Designing an antibody Fv against a DUF2384 domain-containing protein

The target is a DUF2384 domain-containing protein from Verrucomicrobiales: MNKVREGLSFDEFHAMQEIPGVTEEKMGALLGMSRATLHRRKNTGFLDRAESDRLVRYARVFRTVRDFHRNQETAARWLNSPEMAFNYENPLDYADTEIGAREVEALIWRIENGVPN

The starting Fv, with its heavy chain (HC) and light chain (LC) each numbered sequentially: VH: DVQLQESGPSLVKPSQTLSLTCSVTGDSITSGYWSWIRKFPGNRLEYMGYVQSDGNTFYNPSLKSRISITRDTSKNQYYLDLNSVTTEDTATYYCANISNDYWGQGTLVTVSA VL: DIVLTQSPATLSVTPGNSVSLSCRASQSVFYSLHWYQQKSHESPRLLIKAAYKLQSGIPSRFSGSGSGTDFTLSINSVETEDFGMYFCQQTYSNHVTFGGGTKLEIK

All structures and outcomes described here are computed predictions that no experiment has checked.

Q: What happens when the starting design takes HC Tyr50 to Phe, HC Ile98 to Lys and LC Ser32 to Val?

A: Predicted affinity decreases. The variant removes a hydroxyl from CDR-H2, adds a charge to CDR-H3 and makes CDR-L1 more hydrophobic. Neither it nor the starting design docks reliably, so contacts cannot explain the loss.

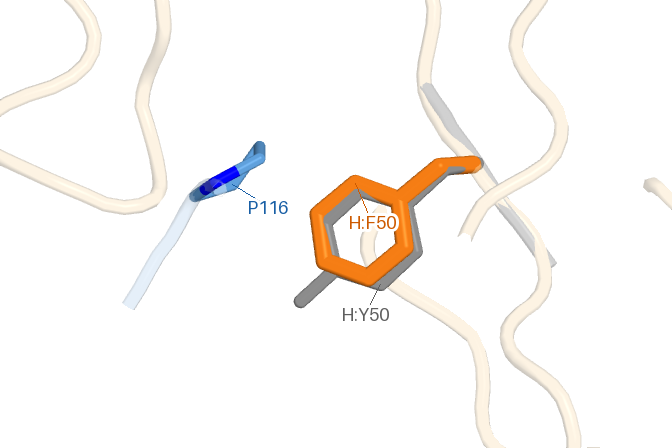
HC Tyr50 to Phe near target Pro116, with the old side chain gray, the new one orange and the target blue. Throughout, dashed lines are the polar contacts of just the one model drawn; some don't hold up in repeat predictions, and the text doesn't count them.

Q: How does HC Tyr33 to Ile, in CDR-H1, fare?

A: Predicted affinity is about the same. Exchanging the ring for a branched side chain leaves the binding position uncertain, and the starting sequence remains the working design.

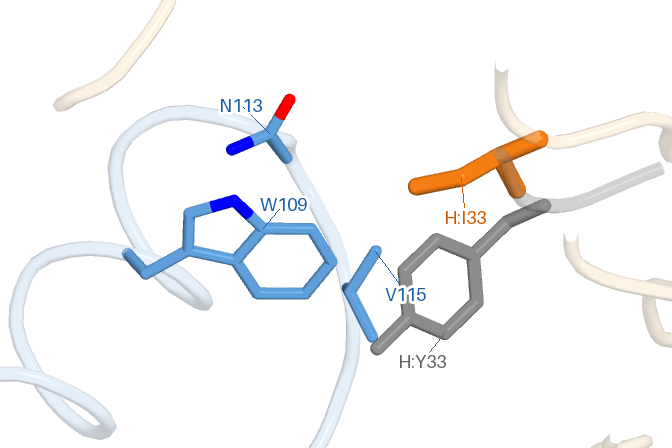
HC Tyr33 to Ile, with target Trp109, Asn113 and Val115.

Q: What about HC Ser99 to Trp, in CDR-H3?

A: This variant underperforms in silico. A bulky indole may be hard to accommodate here, though there is no dependable pose to confirm it.

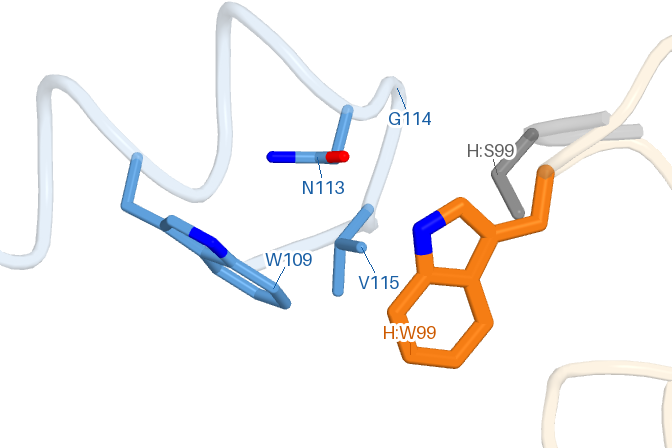
HC Ser99 to Trp, with target Trp109, Asn113, Gly114 and Val115.

Q: What does LC Ser93 to Val do in CDR-L3?

A: The predicted effect is negative. Losing the hydroxyl might matter, but the Fv's placement is too uncertain to identify a partner for it.

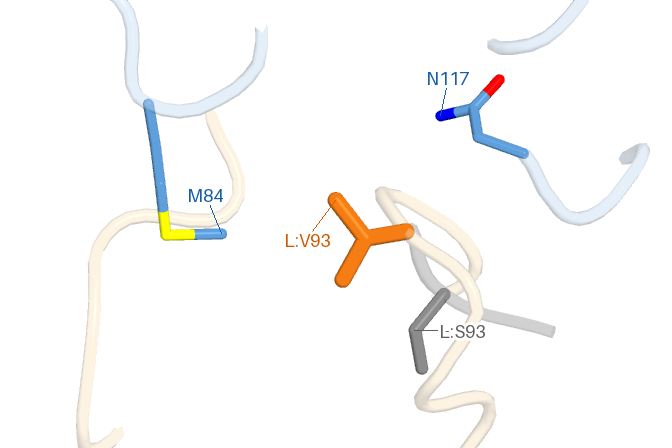
LC Ser93 to Val beside target Met84 and Asn117.

Q: How does HC Tyr50 to His compare?

A: Predicted affinity holds roughly level. The smaller, more polar ring does not settle the Fv on the target, and it is not kept.

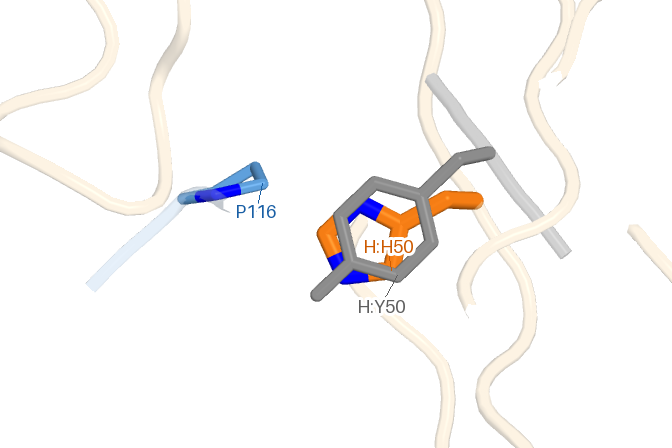
HC Tyr50 to His near target Pro116.

Q: What comes of combining HC Tyr50 to Gln, LC Ala50 to Ser and LC Ser93 to Leu?

A: Predicted affinity is lower. CDR-H2 loses a ring, CDR-L2 gains a hydroxyl and CDR-L3 gains hydrophobic bulk. Docking remains unresolved, and no single substitution can be blamed.

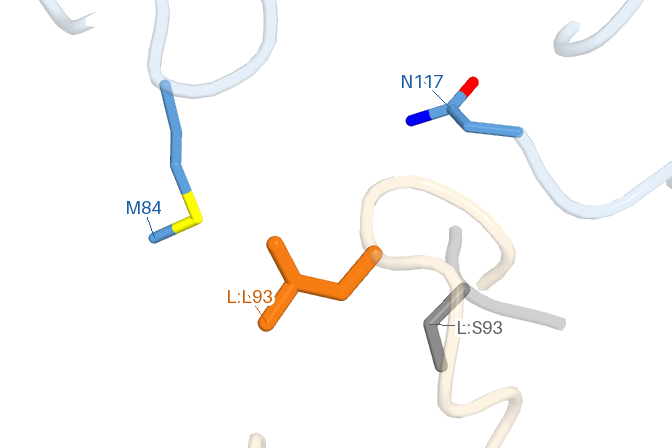
LC Ser93 to Leu, with target Met84 and Asn117.

Q: And LC His34 to Asn, LC Tyr52 to Leu and LC Ser93 to Gln together?

A: The combination underperforms in silico. It alters all three LC loops and removes two rings, with no trustworthy contacts to interpret. The working design is still the starting sequence.

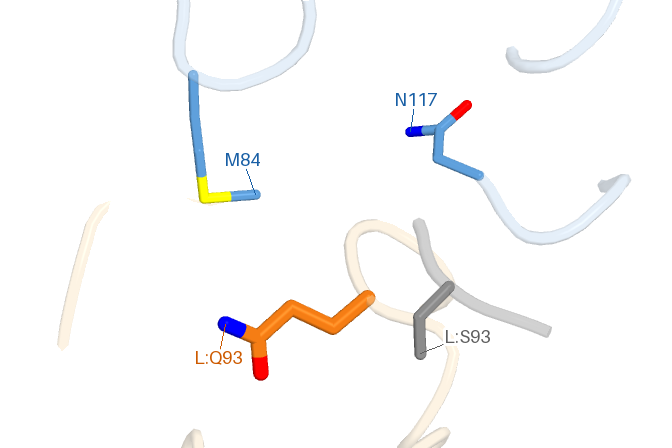
LC Ser93 to Gln, with target Met84 and Asn117.

Q: What is the effect of LC Ser32 to Arg, in CDR-L1?

A: Predicted affinity increases, and the Fv now adopts a well-defined pose. LC Arg32 forms a salt bridge with target Glu83, lies against target Ile111 and hydrogen-bonds to target Asn117. Its hydrocarbon stem and charged tip plausibly suit this mixed patch, which serine may be too short to span. The substitution joins the working design.

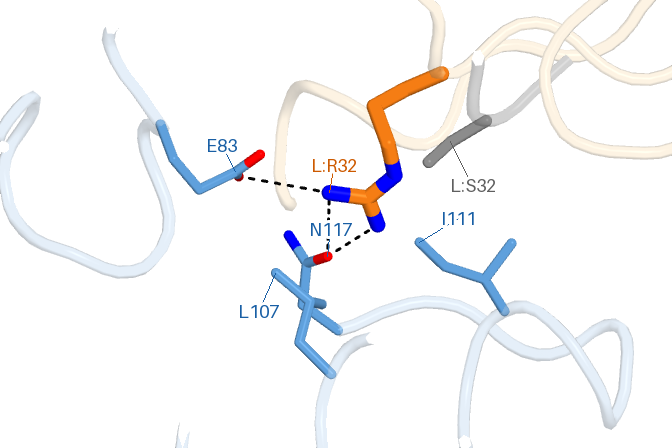
LC Ser32 to Arg among target Glu83, Leu107, Ile111 and Asn117.

Q: How does LC Ser93 to Thr fare?

A: The modelled interface improves, and the substitution is kept. Serine only grazes target Met84, while threonine brushes both Met84 and Asn117. Threonine adds a methyl and retains the hydroxyl that valine lacks, so a small polar side chain may suit this spot. However, valine was tried in a different background, and such faint contacts explain little.

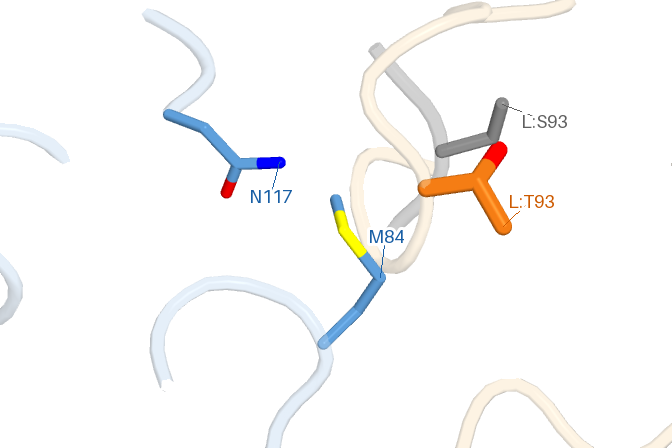
LC Ser93 to Thr beside target Met84 and Asn117.

Q: What happens with HC Ile98 to Glu, in CDR-H3?

A: Predicted affinity decreases sharply, and the defined pose is lost. Isoleucine makes only glancing contact with target Asn113 and Gly114, too little to account for the drop. A charge may be costly in this part of the loop, and isoleucine stays.

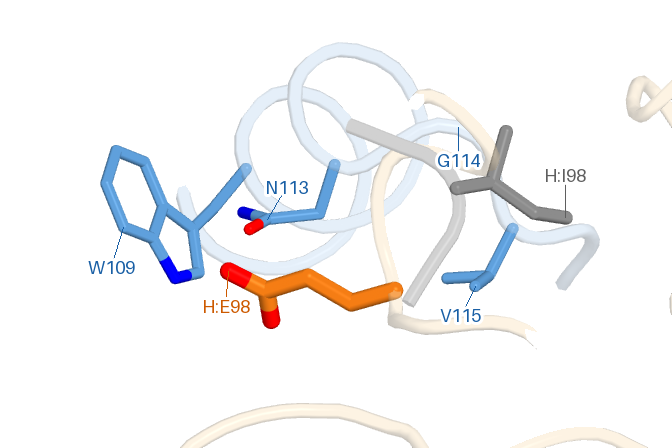
HC Ile98 to Glu, with target Trp109, Asn113, Gly114 and Val115.

Q: What about LC Asn94 to Lys, in CDR-L3?

A: The predicted effect is strongly negative. Asparagine hydrogen-bonds to target Asn117, whereas the lysine variant cannot be placed reliably. The longer, charged side chain probably cannot reproduce that bond, so the working design keeps asparagine.

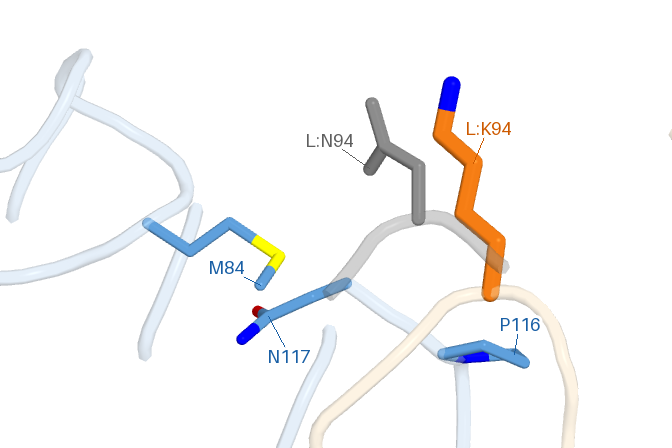
LC Asn94 to Lys, with target Met84, Pro116 and Asn117.

Q: How do HC Ser35 to Gly, HC Tyr50 to Leu and LC Tyr31 to Phe perform together?

A: The modelled interface deteriorates severely. In the working design, HC Ser35 skims target Val115, HC Tyr50 rests on that same valine, and LC Tyr31 meets target Thr74 while hydrogen-bonding to target Arg77. The variant has no settled pose and is dropped. Lost ring packing, a missing hydroxyl or glycine's flexibility could each contribute.

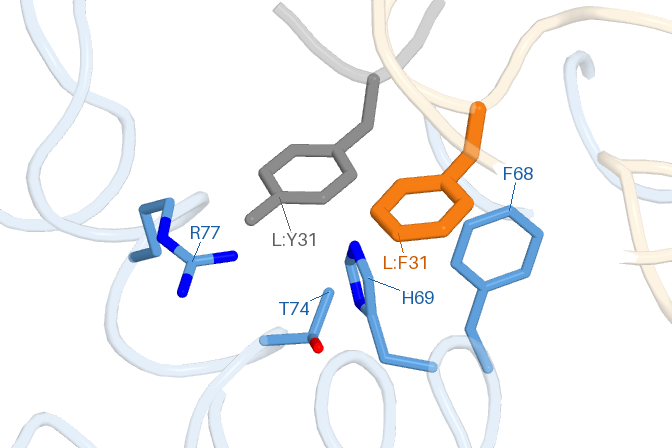
LC Tyr31 to Phe, with target Phe68, His69, Thr74 and Arg77.

Q: What does LC Phe30 to Leu do in CDR-L1?

A: Predicted affinity is essentially unchanged. Phenylalanine lies against target Ser81 and Pro82, while leucine reaches only Ser81, suggesting that the proline contact is worth little. The working design stays as it is.

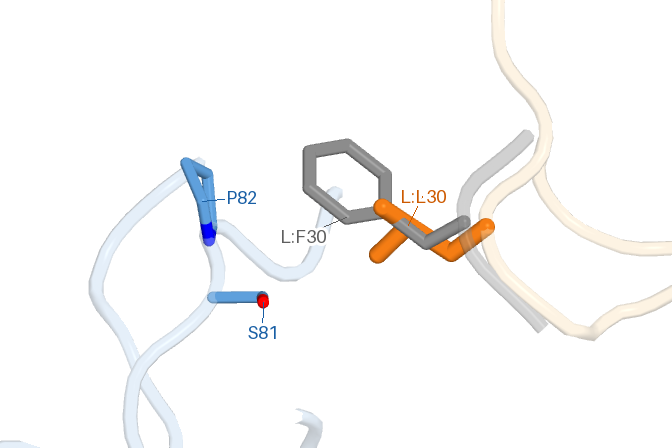
LC Phe30 to Leu beside target Ser81 and Pro82.

Q: How does HC Tyr33 to Ile fare in the present working design?

A: Predicted affinity is lower. Tyrosine contacts target Trp109, Arg110, Asn113 and Val115, and isoleucine keeps all but Arg110. Elsewhere, LC Phe30, Tyr52 and Tyr92 lose their packing against target Ser81, Thr74 and Glu83, respectively. The broad ring may help seat the whole Fv, which would explain why replacing it is neutral when there is no defined pose to disturb. Tyrosine is retained.

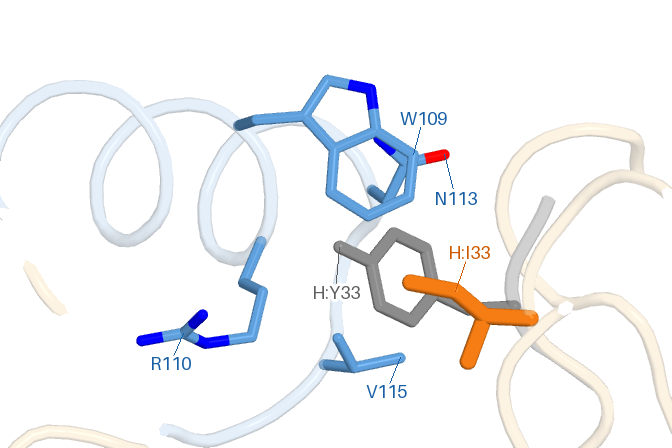
HC Tyr33 to Ile, with target Trp109, Arg110, Asn113 and Val115.

Q: What results from LC Phe30 to Leu, LC Tyr31 to Lys and LC Arg32 to Ala together?

A: Predicted affinity is much higher, and this becomes the working design. The pose shifts. LC residue 30 leaves target Ser81 and Pro82 and, as leucine, nestles against the hydrophobic target residues Phe68, Trp78 and Ile111. LC Lys31 lies along target Phe68 and His69, replacing tyrosine's contacts with target Thr74 and Arg77. LC Ala32 still meets target Ile111 but gives up arginine's salt bridge and hydrogen bond.

The HC contacts move too. HC Tyr33 and Tyr50 gain packing against target Pro116, and HC Ser99 against target Val115. Meanwhile HC Tyr33 loses target Arg110 and Asn113, and HC Tyr47 loses target Pro116.

Shrinking LC residue 32 may let the loop reach a hydrophobic patch whose burial outweighs the lost polar bonds. Leucine alone is neutral, so the gain appears to need one or both neighboring substitutions, but their shares cannot be separated.

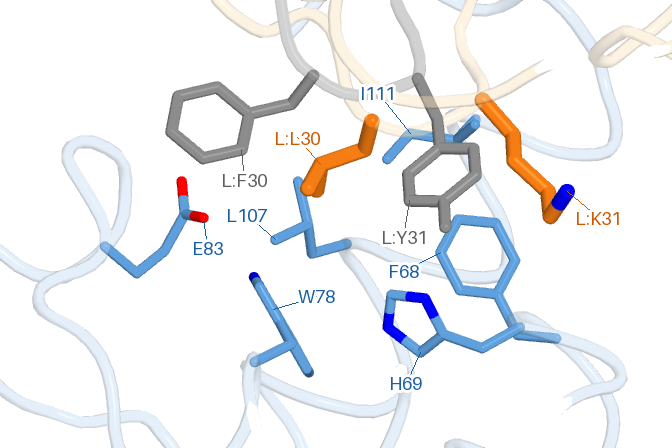
LC Phe30 to Leu and LC Tyr31 to Lys, with target Phe68, His69, Trp78, Glu83, Leu107 and Ile111.

The best design overall carries LC Leu30, Lys31, Ala32 and Thr93 with an unchanged HC, and far outperforms the start in silico: VH: DVQLQESGPSLVKPSQTLSLTCSVTGDSITSGYWSWIRKFPGNRLEYMGYVQSDGNTFYNPSLKSRISITRDTSKNQYYLDLNSVTTEDTATYYCANISNDYWGQGTLVTVSA VL: DIVLTQSPATLSVTPGNSVSLSCRASQSVLKALHWYQQKSHESPRLLIKAAYKLQSGIPSRFSGSGSGTDFTLSINSVETEDFGMYFCQQTYTNHVTFGGGTKLEIK

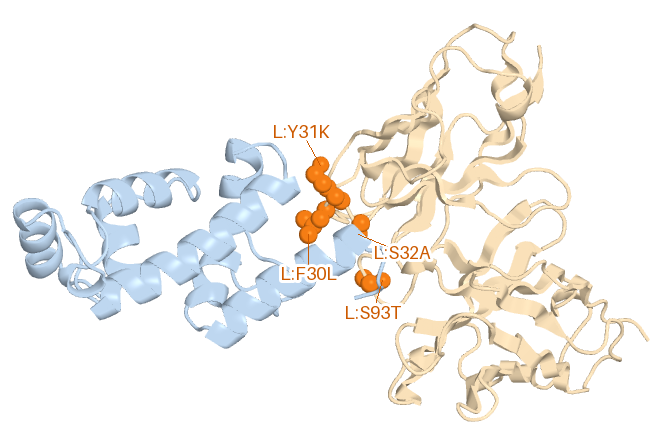
The final complex, with the target pale blue, the binder pale orange and side chains that differ from the start as orange spheres.

The predictions favor a binder that covers two areas of this target. The first is the helical patch of Phe68, His69, Trp78 and Ile111. It is best served by a set of three: an aliphatic side chain at LC 30, a long, flexible one at LC 31 and a small one at LC 32. Nearby, LC Lys49 and Ala50 meet target Glu112, and LC Tyr52 meets target Arg70.

The second is the target's tail, from Gly114 to Asn117. Here the model favors aromatic rings at HC 33 and HC 50 against target Pro116, supported by LC Val96, and a small serine at HC 99 beside target Val115. LC Thr91 and Tyr92 hold target Asn117 through hydrogen bonds involving backbone atoms, and LC Tyr92 also engages target Glu83 and Met84. Threonine is preferred at LC 93 and asparagine at LC 94.

The predictions argue against glutamate at HC 98, lysine at LC 94 and isoleucine at HC 33, and, on less structural evidence, tryptophan at HC 99 and valine at LC 93, though all were tried before the pose shifted. They also suggest that the salt bridge to target Glu83 can be given up when CDR-L1 covers the hydrophobic patch instead.